# A Minibinder for an Actinomycete Acyl Carrier Protein

The target, an acyl carrier protein from Actinomycetes: MSPSEILTHLTAILVRVAEVDSAAVTADKSFVEDLDVDSLVLVEAVVVAEDEFGVRISDDDMEHISTVGELVGHIERASSSAAGETGPAEAAGVGAGSAGQA

The starting 64-residue binder: NQYYLIRKEFSEETIERMFRLRLYYEAAQAGIEDPEAYKEEYRREFMRRLYELVMRREERRAAQ

In silico complex, binder last:
Amino acid sequence: MSPSEILTHLTAILVRVAEVDSAAVTADKSFVEDLDVDSLVLVEAVVVAEDEFGVRISDDDMEHISTVGELVGHIERASSSAAGETGPAEAAGVGAGSAGQA
Amino acid sequence: NQYYLIRKEFSEETIERMFRLRLYYEAAQAGIEDPEAYKEEYRREFMRRLYELVMRREERRAAQ
């Protein structure tokens, strides 16, 4: 799933959960400072995103999420890790299946 | 009671997940290195805020 596709889906979640304007949601926006999303509503949106993307955002990652783009990046990485979990024999085979296949 | 109303909107699993994520997020904002040490105090505030959220949403539904 590309970062662009993740952003589109995440925007829909934020509209639904946090009642933000979809036009206001861009990667450079801060949840708290720009979108006026409080931390409680932010974590609700994160839990919804975990379920819909089939990923888990670690506690350590949560400490570093301030902007929409940062959350998109963590979802993308978590999706890659989940796929790698079921991948062939070696994670070291990343070179063989490198982004060049896309 | 308040917990019962919260559970109508959120499963126990979801409540715990939201609590844990918010605990770590808030600790980072406050520069707290060991959020686990403040967990019990924080849980009371978290549950109060979650109840307020649920009640605000119920108010909005009733107004529709």

The site centers on a helical stretch of the target that presents S39 and the nonpolar L40, L42, V43, V46 and V47, with M62 nearby. Acidic residues, including E19, E44, E50, D59 and E63, surround it. The binder approaches with its second and third helices. All structures and outcomes here are computed, not measured. Each mutant is compared with the working design, the best one so far.

## Helix 2 beside target S39

The first mutant, Y25D, replaces a binder tyrosine resting on target S39, L42 and M62. If we introduce it, predicted binding loosens. D25 keeps no steady contact, and a short, charged side chain probably suits this largely nonpolar patch poorly.

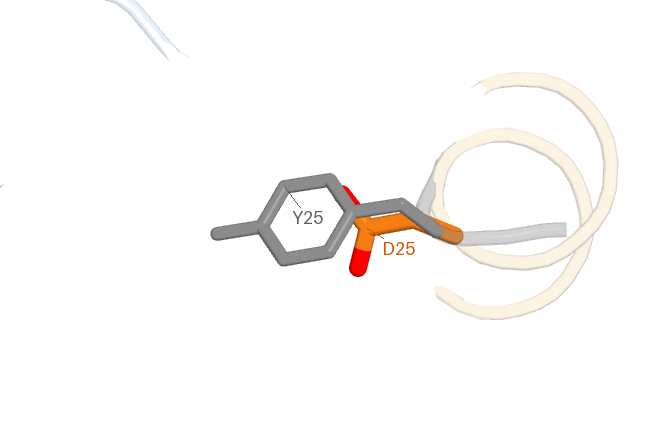
Y25D, with the old binder overlaid on the new pose and no target residue close enough to draw; close-ups show old side chains gray, new ones orange and target residues blue. Only one of the repeated predictions is pictured each time, with dashes for its possible hydrogen bonds; a bond that most other predictions lack is treated as absent in the text.

Y25F changes the same tyrosine, while Q29R replaces a glutamine with no steady contact. Their joint effect on predicted binding is an improvement, and both enter the working design. F25 keeps the tyrosine's partners, and both new residues reach target V32. Wider nonpolar coverage may explain the gain, though neither substitution can be credited separately.

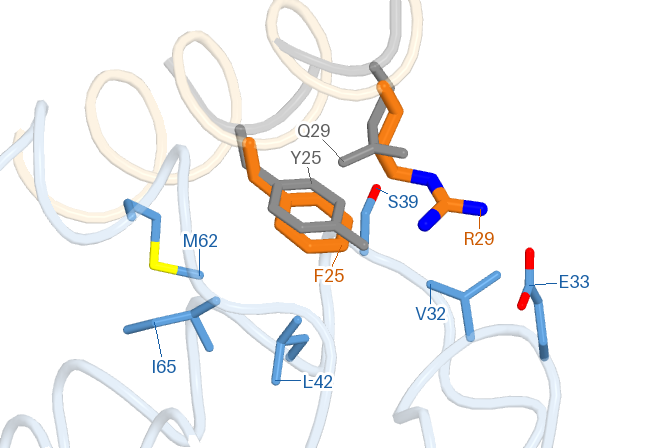
Y25F and Q29R with target V32, E33, S39, L42, M62 and I65.

R22F removes an arginine that hydrogen-bonds to target S39 and lies against S39, L40 and V43. The expectation is that binding stays about the same, so R22 remains. F22 only grazes those residues, but binder R49 takes up contacts with S39 and L40, perhaps compensating.

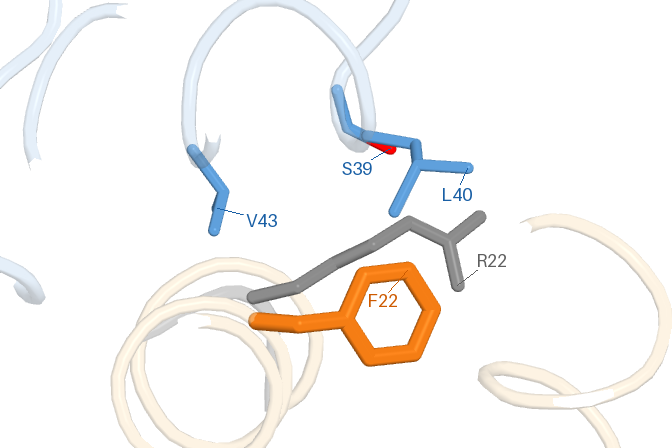
R22F with target S39, L40 and V43.

## Around target L40, V43 and M62

A28V and L50Y enlarge binder residues touching target E63 and L40, respectively. The model suggests that they leave affinity far lower than before. V28 still meets E63, but Y50 hardly reaches L40, and binder L21 loses target V46. Either larger side chain could be disturbing the fit.

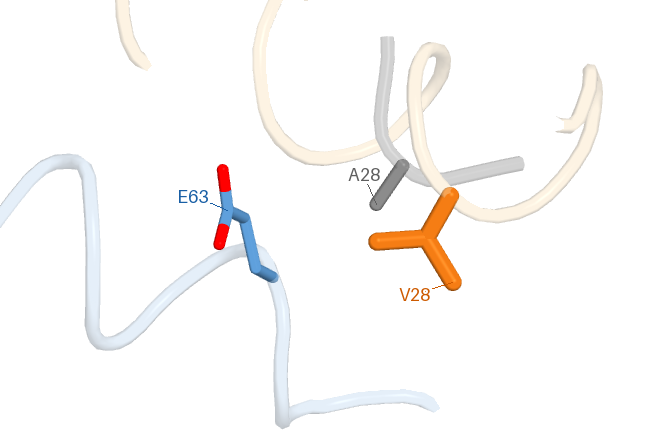
A28V with target E63.

M18H changes a methionine lying across target V43 and E44. Taken alone, this mutant is predicted to bind far less tightly. No reliable pose emerges, so contacts cannot explain the loss, although a rigid, polar ring is plausibly a poor substitute for flexible methionine.

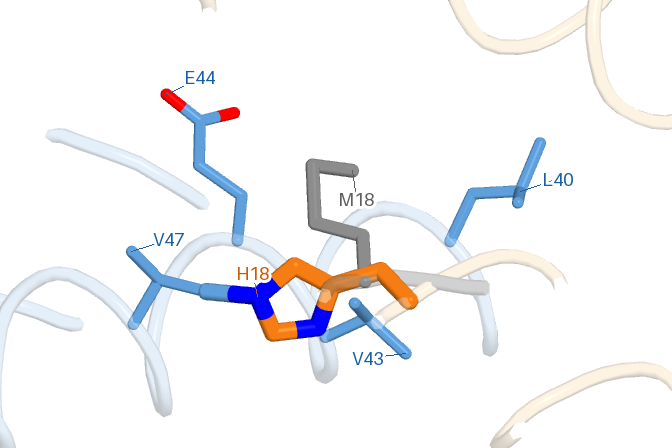
M18H with target L40, V43, E44 and V47.

M18L changes that methionine again, together with F25L at the ring touching target V32, S39, L42 and M62. Computed affinity sinks far below that of the working design. L18 adds V47, but L25 gives up V32 and L42. Both residues remain hydrophobic, which suggests that shape matters at one or both positions.

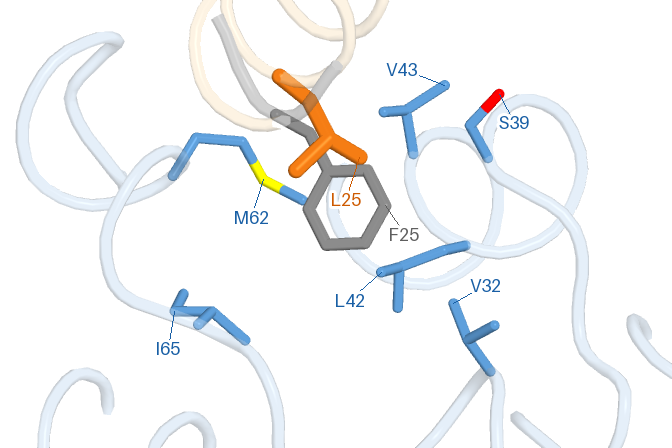
F25L with target V32, S39, L42, V43, M62 and I65.

## The flanks of the site

F10R replaces a loop residue resting on target E44, and R22W replaces the arginine beside S39, L40 and V43. With both introduced, we see looser predicted binding. R10 forms a salt bridge with E44 and W22 preserves the arginine's contacts, so the contacts leave the decline unexplained.

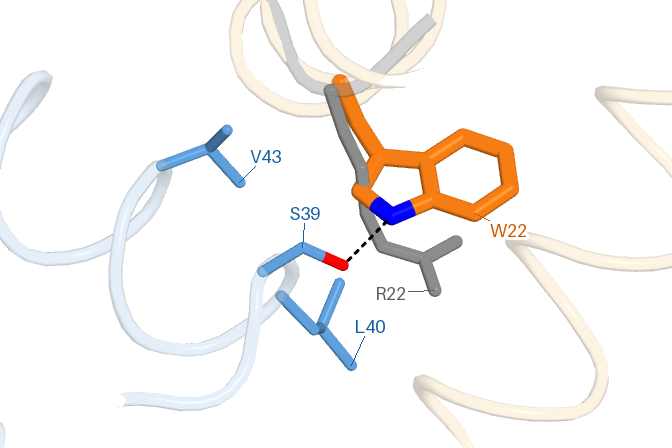
R22W with target S39, L40 and V43.

E58R reverses the charge of a helix 3 residue with no steady target contact. Its computed effect on binding is an improvement, and it joins the working design. R58 makes no steady contact either. A more positive binder may suit this acidic target at a distance, or the helix itself may benefit.

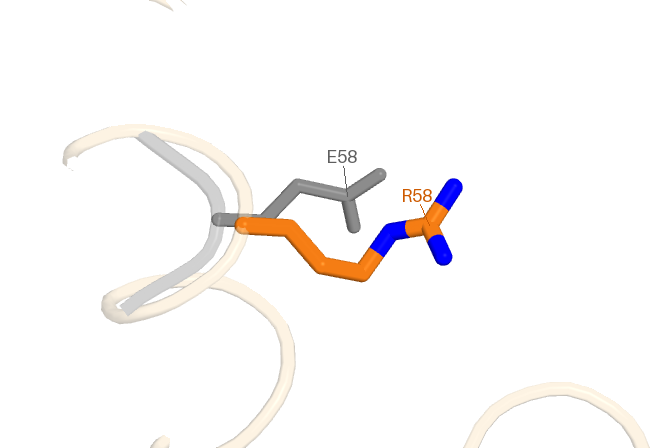
E58R, with no target residue close enough to draw.

R20N removes a salt bridge to target D59, while A28Y enlarges the alanine against E63. The pair is expected to weaken binding. N20 scarcely reaches D59, Y28 stays on E63, and binder R29 loses target V32. The missing charge pair and the added bulk are both plausible causes.

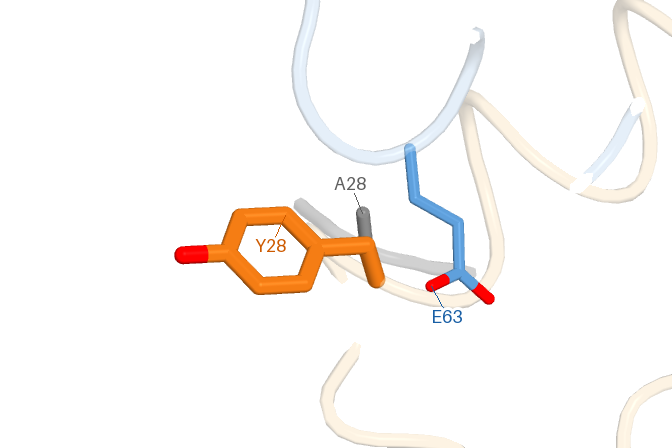
A28Y with target E63.

## The nonpolar center

F25M replaces the ring on target V32, S39, L42 and M62, and L53Y replaces a leucine on L40. The model puts affinity far lower than before. Y53 adds V41 and a hydrogen bond to E44, while M25, like L25, loses V32 and L42. Reaching L42 may require an aromatic ring, although Y53 could also be responsible for the decline.

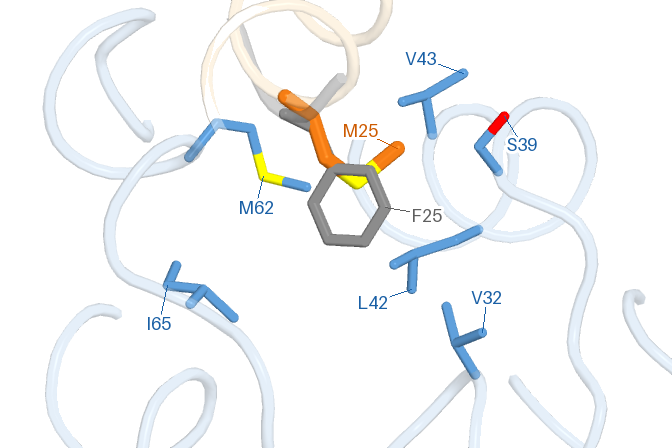
F25M with target V32, S39, L42, V43, M62 and I65.

L21V shortens a binder leucine touching target V43, V46 and M62, and L50D puts a charge where leucine meets L40. This mutant is predicted to bind far less tightly, and its pose is uncertain. Both substitutions would be expected to erode nonpolar packing, but their shares cannot be separated.

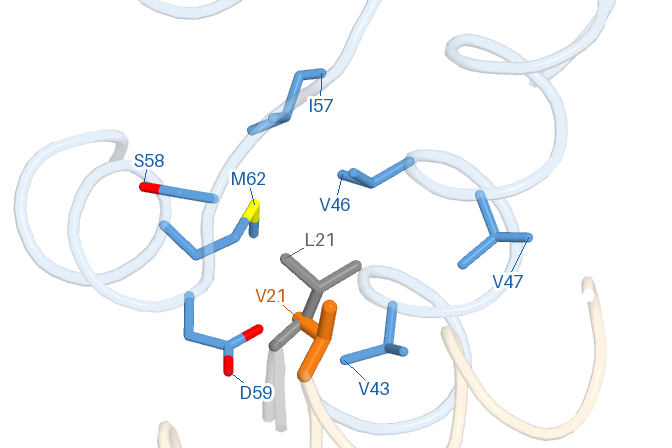
L21V with target V43, V46, V47, I57, S58, D59 and M62.

F19A trims a residue with no steady target contact, while R22F again replaces the arginine at S39, L40 and V43. Predicted affinity rises above that of the working design, and both are kept. A19 makes no steady contact and F22 very little. Binder R49 again takes up S39 and L40, and M18 gains V47. Since R22F was neutral earlier, F19A may help indirectly, but it is never tested alone and the background now includes E58R.

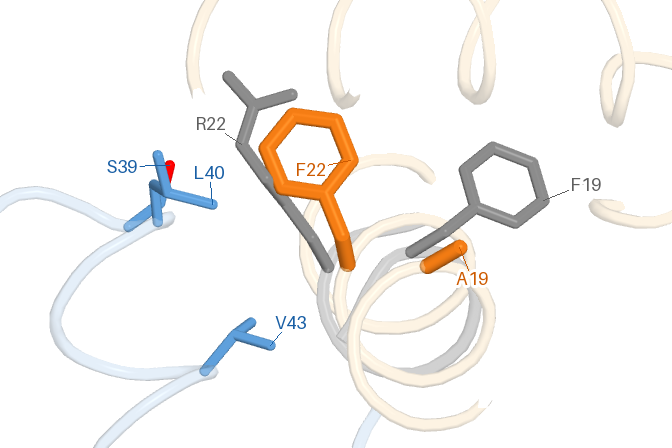
R22F and F19A with target S39, L40 and V43.

## Near target E44 and R56

E13N changes a binder residue without steady contacts, and L53F changes the leucine on target L40. If we introduce both, modelled binding becomes far looser. N13 still has no steady partner, while F53 touches E44 as well as L40. The ring may fit poorly, though this pair alone cannot establish that.

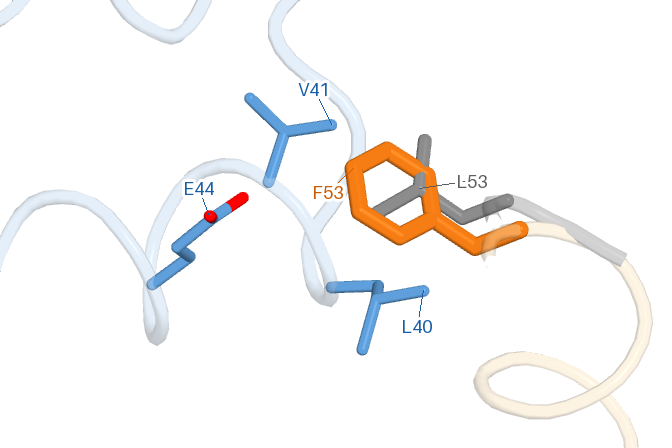
L53F with target L40, V41 and E44.

F10R again replaces the ring on target E44, now with E26Y at a residue hydrogen-bonded to S39. The predicted effect is a large reduction in binding. R10 pairs with E44 and Y26 keeps the hydrogen bond, but binder L21 loses V43 and R49 loses L40. Changes at the edge may be unsettling the center.

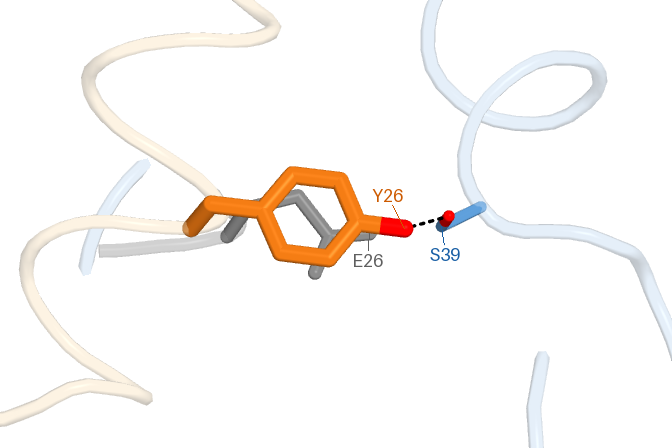
E26Y with target S39.

E13Q neutralizes the glutamate that lacks a steady target partner. Binding is expected to be essentially unchanged, and E13 stays. Q13 also makes no steady contact, so this charge appears to matter little.

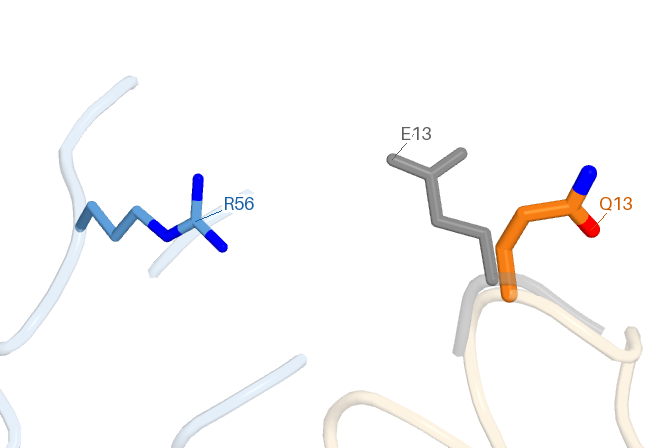
E13Q with target R56.

## Helix 3 along target L40 and the acidic rim

L53F now replaces the leucine on target L40 by itself. The model leaves affinity far lower than before, so this substitution suffices to account for the decline seen with E13N. F53 again contacts L40 and E44. Together with the tyrosine mutant, this suggests that an aromatic ring is too bulky here, despite its added contacts.

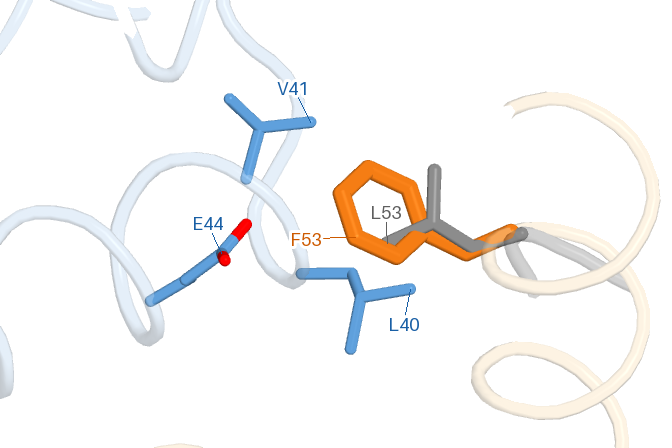
L53F with target L40, V41 and E44.

M18I changes the methionine on target V43, E44 and V47, and F46H changes a ring on L40. The mutant is predicted to bind far less tightly. I18 keeps its partners, but H46 only brushes L40, binder L53 loses L40, and L21 loses V43 and V46. Either the branched isoleucine or the polar histidine may disrupt the shared packing.

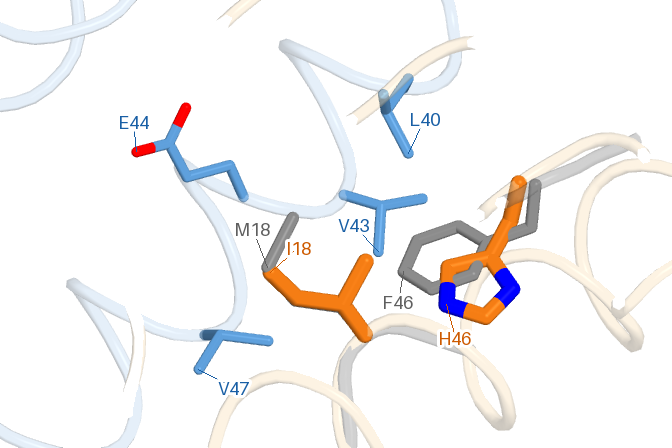
M18I and F46H with target L40, V43, E44 and V47.

R57E and R60K alter binder arginines that form salt bridges with target E44 and E19, respectively. Computed affinity falls far below that of the working design. K60 retains its bridge, whereas E57 has no steady contact. Repulsion between E57 and E44 is the likelier cause, though it is not isolated.

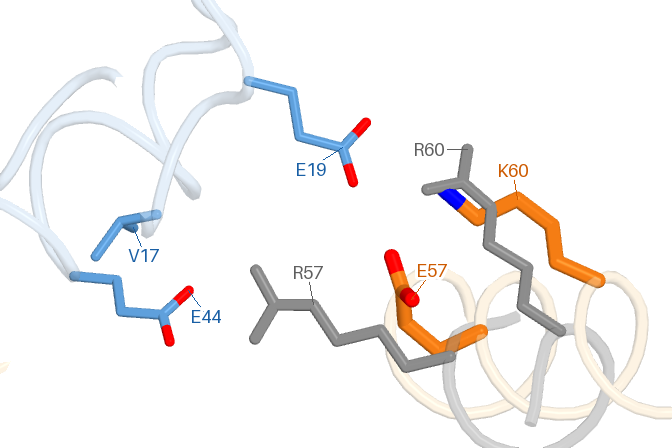
R57E and R60K with target V17, E19 and E44.

## The complete interface

The best design carries F19A, R22F, Y25F, Q29R and E58R. It has a confidently modelled interface and is predicted to bind far better than the starting binder.

Its sequence: NQYYLIRKEFSEETIERMARLFLYFEAARAGIEDPEAYKEEYRREFMRRLYELVMRRRERRAAQ

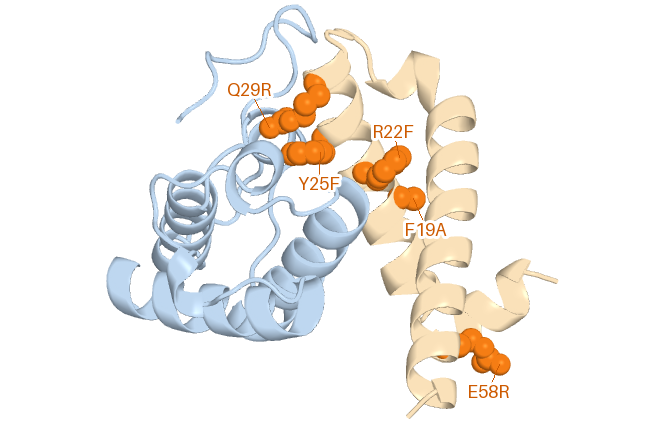
The final complex, with the target pale blue, the binder pale orange and side chains that differ from the start as orange spheres.

The predictions favor a closely fitted nonpolar center. Binder M18 and L21 cover target V43, V46 and V47, an aromatic F25 spans S39, L42 and M62, and F46, L50 and L53 surround L40. Around this center they favor positive side chains facing acids: binder R17 with target E50, R20 with D59, R49 with D38, R57 with E44 and R60 with E19. Arginine is also favored at binder position 58, without direct contact, while position 22 accepts arginine or phenylalanine.

The clearest things to avoid are aspartate at binder position 25, histidine at 18 and phenylalanine at 53. Paired substitutions also caution against polar residues facing target L40, an acid facing E44, a shorter side chain at binder position 21, and arginine at 10. On this target, additional contacts appear to matter less than preserving the fit of the center.